# Fitting a nanobody to the active-site face of thioredoxin

The surface around thioredoxin's redox-active cysteines poses a mixed chemical problem. A tryptophan, a methionine and an isoleucine offer greasy surface, but among them lie backbone groups and charged side chains that prefer water or a polar partner. A binder must cover the first kind without stranding the second.

The target was a fungal thioredoxin: MVKVLSTKKEWDELYDSGAKIAVDFFAEWCGPCKFISPYFAELSEKYPDITFVKIDVDSDELGPVAEELGISAMPTFKVFHKKKQVSELVGASKDKLKDLVDSLHSHE

The starting binder was a nanobody: DVQLVESGGGLVQAGGSLRVSCAASGRIDDSYIIGWFRQAPGKEREFVAAIIWLDDSTYYADSVKGRFTISRDSAKNTVYLQMNSLKPEDTAVYYCAAKLERQVGKPSTVSAYDYWGQGTQVTVSS

Folding the sequences together gives this model.
């Protein structure tokens, strides 16, 4: 299971580490989010060099982080490396999500 | 775009029942959440109930749980709010609204809804 972050401290520590991070921004009531979530988890097992996490946009602590990052639609996937956003995908396309993750995997 | 028209409002005695309807023009599909909101004189518009078109998941304000039921008839492109055990404090203009499911904003958040009907008056006498 992919970890759902619960605190801003968890996010800040992960982001500040410079790690390769893939983030699934979701909401509990979002149908397309539920559709793609198992595939995101599947990818997490195939790319051990990437830390996969989920952020609930309705979270009290992490909702403002999602807003700051410009999340306006769900699901949104953002990939980060070396404290910078590398790329993003809006929507629940498995093929495009795989491509997004591959691009992060290859990112130097 | 979606256009919404409410109907079925009226005057009813406390303890009575009323059903209001929200007819949508254009195609409502799995992409939408339909909500009912209400506004009493001098008060802010407040959440009543919402239904997610995709899976029929429903959400209710605490003040109406157990008394109100939201439902839909997709063949008629219509959402219903069955209001039972009505109280004078339920008196308000009832608005139907629609938001895209994928758009940020809880089903209960007024500002998350992009399309609004004109409203239908419900008056509950004591």
């Amino acid at each position: 299971m992919v970890k759902v972050l619960s605190t801003k401290k968890e996010w800040d520590e992960l982001y500040d580490s410079g790690a390769k991070i893939a983030v699934d921004f979701f909401a509990e009531w979002c149908g397309p989010c539920k559709f793609i979530s198992p595939y995101f988890a599947e990818l997490s097992e195939k790319y051990p060099d990437i830390t996969f996490v989920k952020i609930d946009v309705d979270s009290d602590e992490l909702g403002p982080v999602a807003e700051e990052l410009g999340i306006s639609a769900m699901p949104t996937f953002k990939v980060f490396h070396k404290k910078k956003q590398v790329s993003e995908l809006v929507g629940a396309s498995k093929d495009k999500l795989k491509d997004l993750v591959d691009s992060l995997h290859s990112h130097e | 775009d979606v256009q919404l028209v409410e109907s079925g409002g009226g005057l009813v005695q406390a303890g009575g029942s009323l059903r209001v309807s929200c007819a949508a023009s254009g195609r409502i599909d799995d992409s939408y959440i339909i909500g009912w909101f209400r506004q009493a004189p001098g008060k802010e518009r407040e959440f009543v109930a919402a239904i997610i078109w995709l899976d029929d998941s429903t959400y209710y304000a605490d003040s109406v749980k157990g008394r109100f039921t939201i439902s839909r008839d997709s063949a008629k492109n219509t959402v219903y709010l069955q209001m039972n055990s009505l109280k004078p404090e339920d008196t308000a203009v009832y608005y139907c609204a629609a938001k895209l499911e994928r758009q940020v904003g809880k089903p209960s958040t007024v500002s998350a809804y992009d399309y609004w009907g004109q409203g239908t008056q419900v008056t509950v006498s004591s």

Numbering runs sequentially along each chain, without an antibody scheme. Every structure and outcome here was computed, and none rests on a binding measurement.

Initially, binder I33 (CDR1), I52 (CDR2) and P107 (CDR3) lay against target W29, while binder D55 (CDR2) formed a salt bridge with target K34. CDR3 also reached target C30, G31, D58, I71, S72 and M74. Each trial made one or more swaps in the reference, meaning the best design up to that point.

## 1. G105P

G105P, in CDR3, greatly reduced predicted binding. The glycine had only grazed target W29, yet the proline variant could not be placed reliably on the target. Glycine allows backbone angles that proline forbids, so the loop may have needed that freedom.

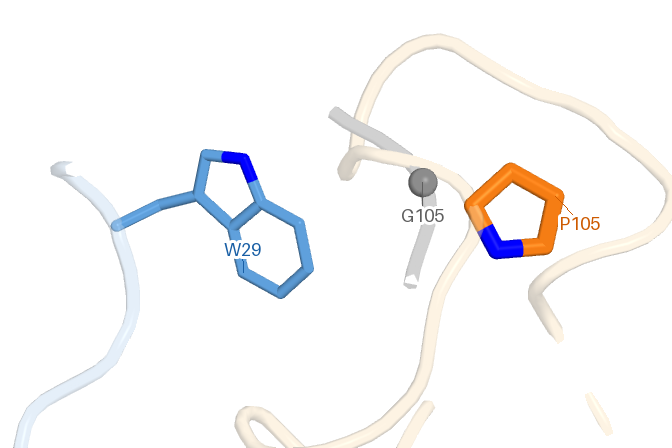
G105P beside target W29, with the old side chain gray, the new one orange and target residues blue. Here and below, any dashes link polar atoms that lie close in one sampled model; only those that persist from model to model count as bonds in the text.

## 2. G105E and K106L

With G105E and K106L together, predicted binding was sharply reduced. Binder K106 had rested against target D58, and the variant had no dependable binding position. The swaps removed a positive charge and added a negative one near that aspartate, but their effects could not be separated here.

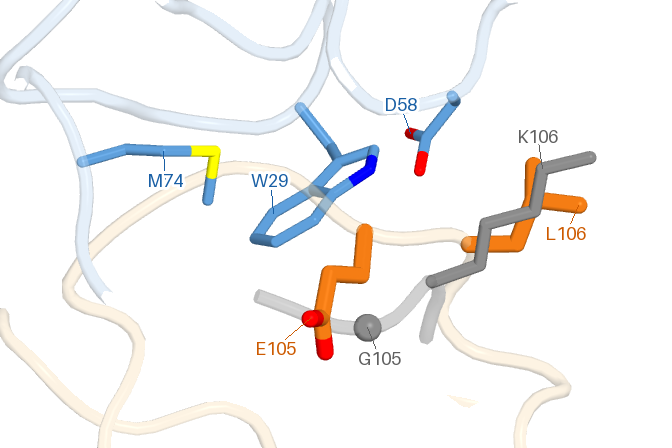
G105E and K106L overlaid on the earlier design's pose, with target W29, D58 and M74.

## 3. R102S

R102S left predicted binding essentially unchanged, and it was not kept. This CDR3 residue hydrogen-bonded to target M74 from backbone to backbone, which serine did as well as arginine. Nearby, binder E101 lost its contact with target W29 at no evident cost.

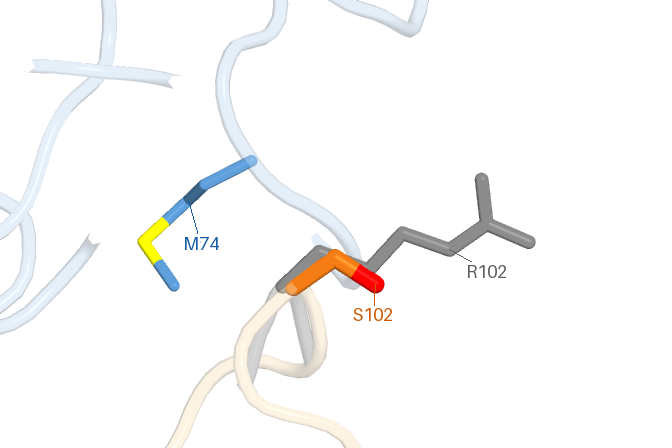
R102S with target M74.

## 4. L54G and K106S

Predicted binding was reduced by L54G with K106S. In CDR2, glycine gave up the leucine's light touch on target G31. Serine only brushed target W29 and D58, where lysine had sat firmly against D58. Binder Y59 settled onto W29 as E101 left it. Either shortened side chain could have caused the decline.

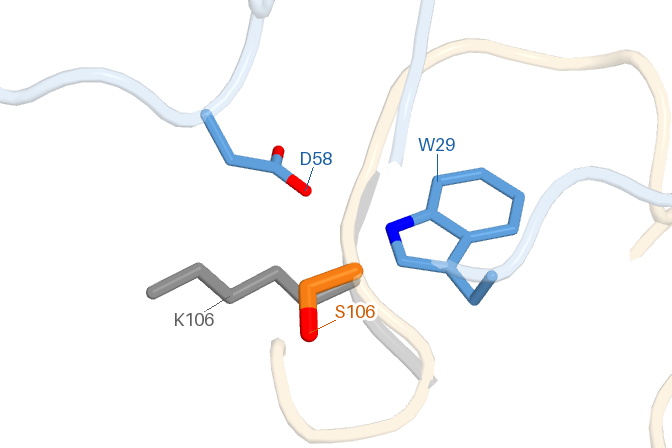
K106S with target W29 and D58.

## 5. I52D

The swap I52D brought a large reduction in predicted binding. Isoleucine had covered part of target W29, and with aspartate no credible complex emerged. Pressing a carboxylate against an indole ring probably meant shedding water with little in return.

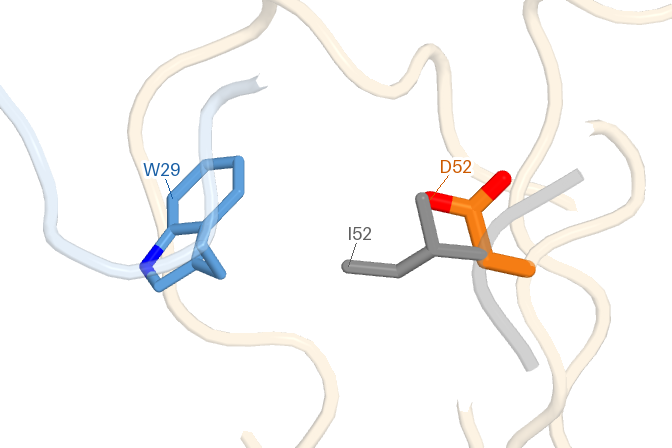
I52D with target W29.

## 6. E101L and G105V

Combining E101L with G105V strongly reduced predicted binding. Binder E101 had contacted target W29 and C30 and hydrogen-bonded to the backbone of G31. Leucine's side chain cannot accept such a bond, and valine may have crowded the glycine position. With the variant's placement uncertain, neither swap could be singled out.

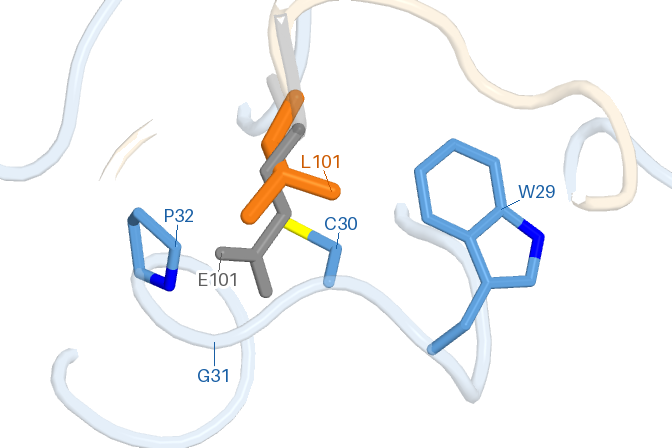
E101L overlaid on the earlier design's pose, with target W29, C30, G31 and P32.

## 7. V104I

V104I reduced predicted binding severely. The CDR3 valine had nestled among target I71, S72 and M74, with a backbone hydrogen bond to S72. Isoleucine is just one carbon larger, yet it gave no trustworthy arrangement, which suggested a tightly limited space.

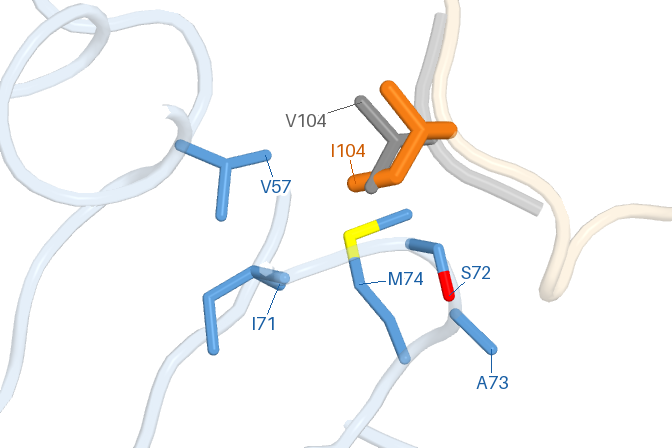
V104I with target V57, I71, S72, A73 and M74.

## 8. G105E

When G105E was tried alone, predicted binding was again greatly reduced. The complex became uncertain even with binder K106 intact, so this swap sufficed to explain trial 2. Proline, valine and glutamate had all accompanied large losses here, pointing to a need for glycine's size or flexibility rather than to charge alone.

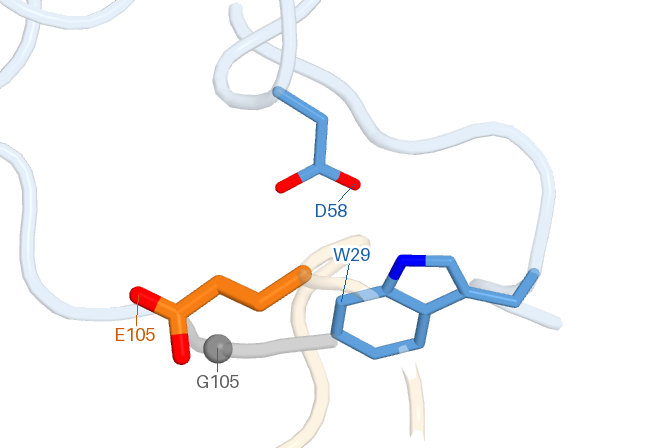
G105E overlaid on the earlier design's pose, with target W29 and D58.

## 9. Y59A

Y59A, in CDR2, reduced predicted binding. Tyrosine had skimmed target W29, whereas alanine made no lasting contact, and binder E101 also slipped off W29. That second change had been harmless in trial 3, so the likelier cause was losing a long side chain at the interface edge.

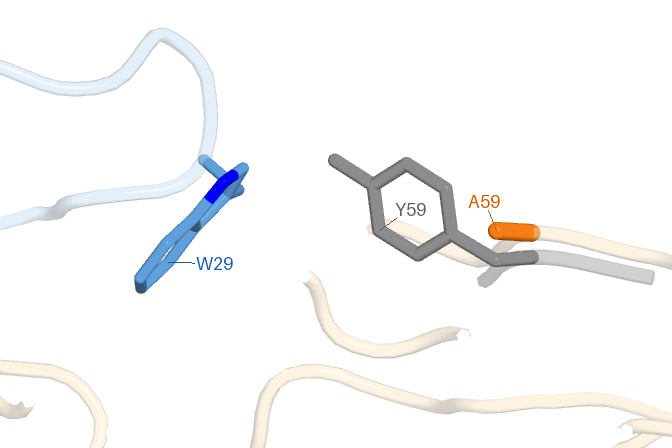
Y59A with target W29.

## 10. V104Q and P107L

A steep reduction in predicted binding followed V104Q with P107L. Glutamine put a longer, polar group where valine had met target I71 and M74, while leucine replaced the rigid proline lying on target W29. The binder's position was left unresolved, and either swap could have been responsible.

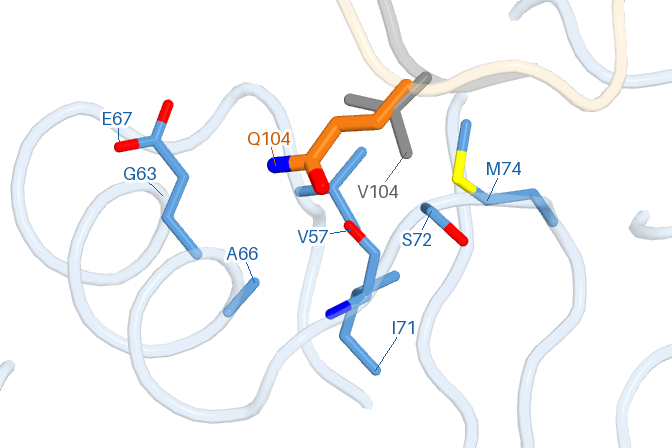
V104Q with target V57, G63, A66, E67, I71, S72 and M74.

## 11. V104Y

For V104Y, predicted binding was heavily reduced. No convincing complex replaced the valine's fit against target I71, S72 and M74. Isoleucine, glutamine and tyrosine differ in chemistry but all exceed valine in size, making crowding the simplest shared explanation.

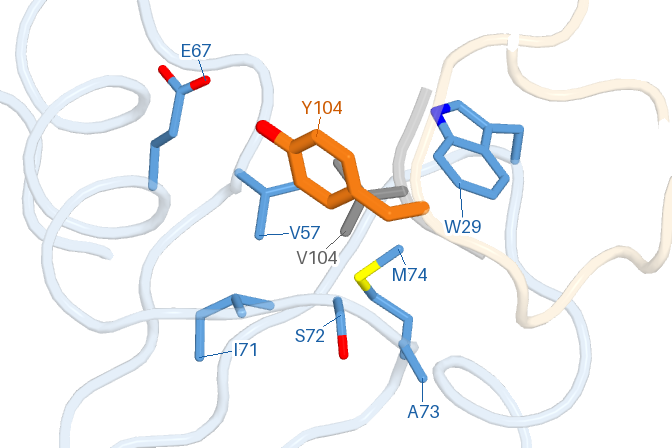
V104Y with target W29, V57, E67, I71, S72, A73 and M74.

## 12. E101D

E101D improved predicted binding, and this variant became the reference. Aspartate kept the contact with target C30 and the hydrogen bond to the G31 backbone, but no longer lay against W29. The shorter side chain may have held the same bond with less loss of flexibility. Target G31 sits at the start of a helix, where exposed backbone NH groups generally suit a carboxylate.

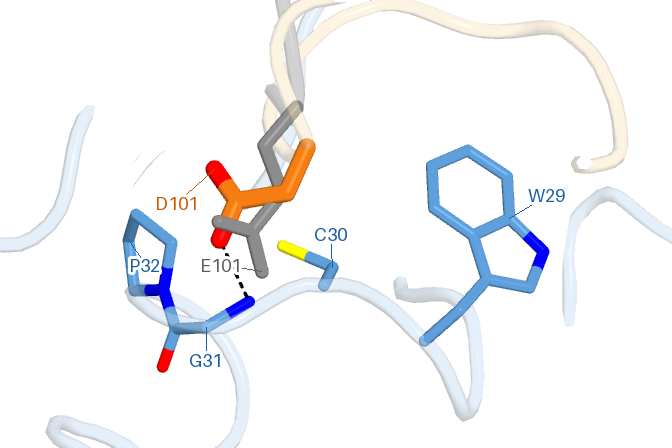
E101D with target W29, C30, G31 and P32.

## 13. R102S

Repeated alongside D101, R102S improved predicted binding and was carried forward. The backbone hydrogen bond to target M74 persisted, so the contacts did not explain the gain. The contrast with trial 3 suggested that this swap's value depended on the neighbouring residue.

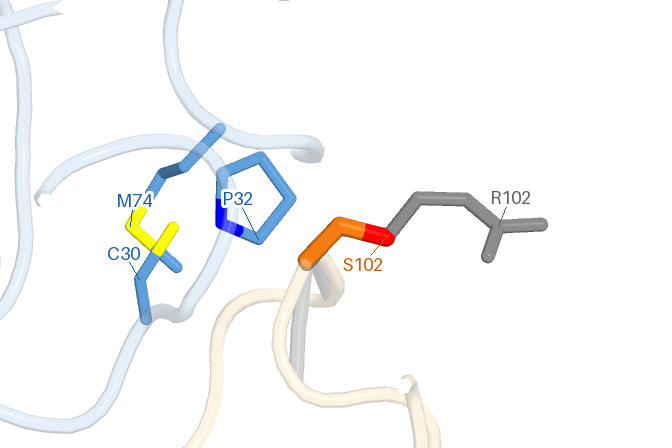
R102S with target C30, P32 and M74.

## 14. L54F and Y59Q

Predicted binding was improved by L54F with Y59Q, and both entered the reference. Phenylalanine lay against target G31 and K34, where leucine had only grazed G31. A flat ring suits the open surface over a glycine and the hydrocarbon stem of a lysine. Glutamine retained the light touch on target W29 that alanine had lost. The ring was a plausible source of the gain, but neither swap was tested alone.

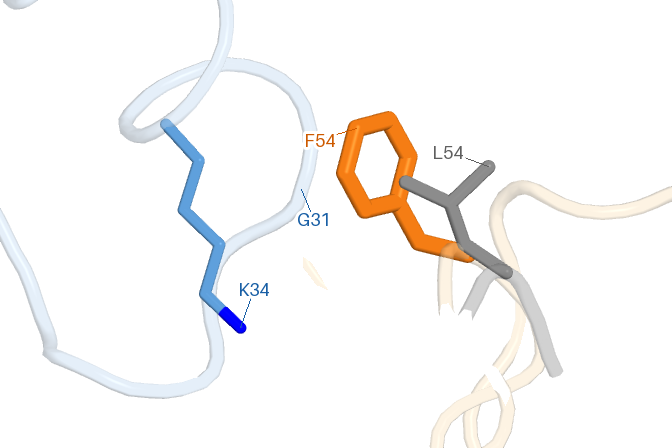
L54F with target G31 and K34.

## 15. K106R

After K106R, predicted binding was about unchanged, so lysine stayed. Arginine preserved the positive charge and the contact with target D58, and added a hydrogen bond to its backbone. That bond may merely have replaced one to water.

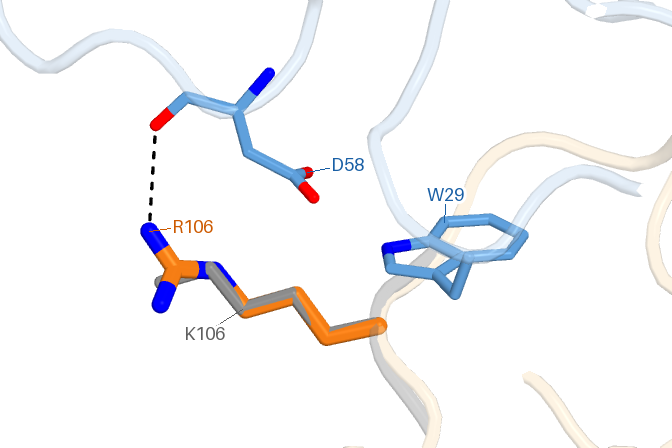
K106R with target W29 and D58.

## 16. Q103L

Q103L made no appreciable change to predicted binding and was not adopted. The CDR3 glutamine had lightly touched target W29, S72, A73 and M74, whereas leucine sat closely against A73. Trading diffuse contact for a small hydrophobic patch apparently came out even.

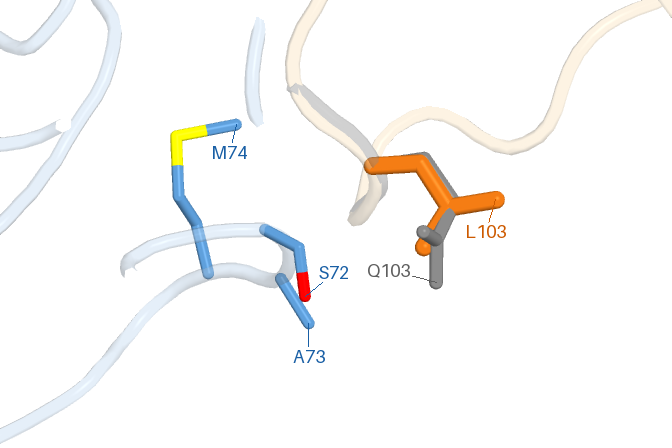
Q103L with target S72, A73 and M74.

## What the predictions favor

The best design came from trial 14 and carried L54F, Y59Q, E101D and R102S. Its predicted binding was greatly improved over the start, and its interface was modelled with confidence.

Its sequence was: DVQLVESGGGLVQAGGSLRVSCAASGRIDDSYIIGWFRQAPGKEREFVAAIIWFDDSTQYADSVKGRFTISRDSAKNTVYLQMNSLKPEDTAVYYCAAKLDSQVGKPSTVSAYDYWGQGTQVTVSS

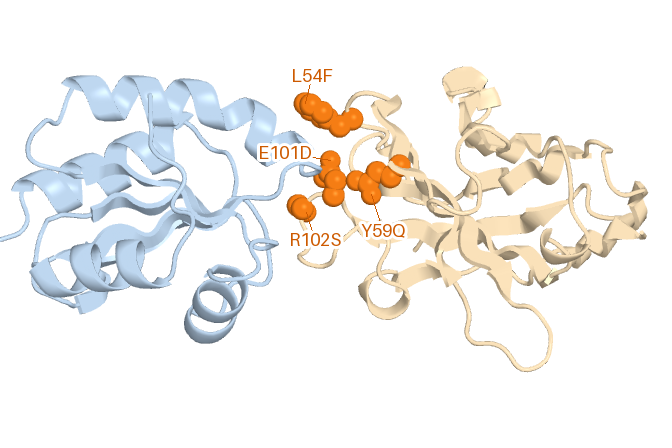
The whole final complex, with the target pale blue, the binder pale orange and side chains that differ from the start as orange spheres.

The predictions favor nonpolar cover for target W29, supplied by binder I33, I52 and P107, and a compact valine at binder position 104 against target I71, S72 and M74. Backbone hydrogen bonds from binder positions 102 and 104 to target M74 and S72 hold CDR3 alongside that patch, with glycine needed at 105.

Around target G31, they favor a short carboxylate at binder position 101, with serine next to it at 102. An aromatic ring at 54 fits over target G31 and K34, though it was favored only together with Q59. Binder D55 pairs with target K34, and either lysine or arginine at 106 suits target D58, while position 103 accepts glutamine or leucine.

The changes to avoid are a negative charge at binder position 52, anything larger than valine at 104, replacing G105, and cutting position 59 back to alanine.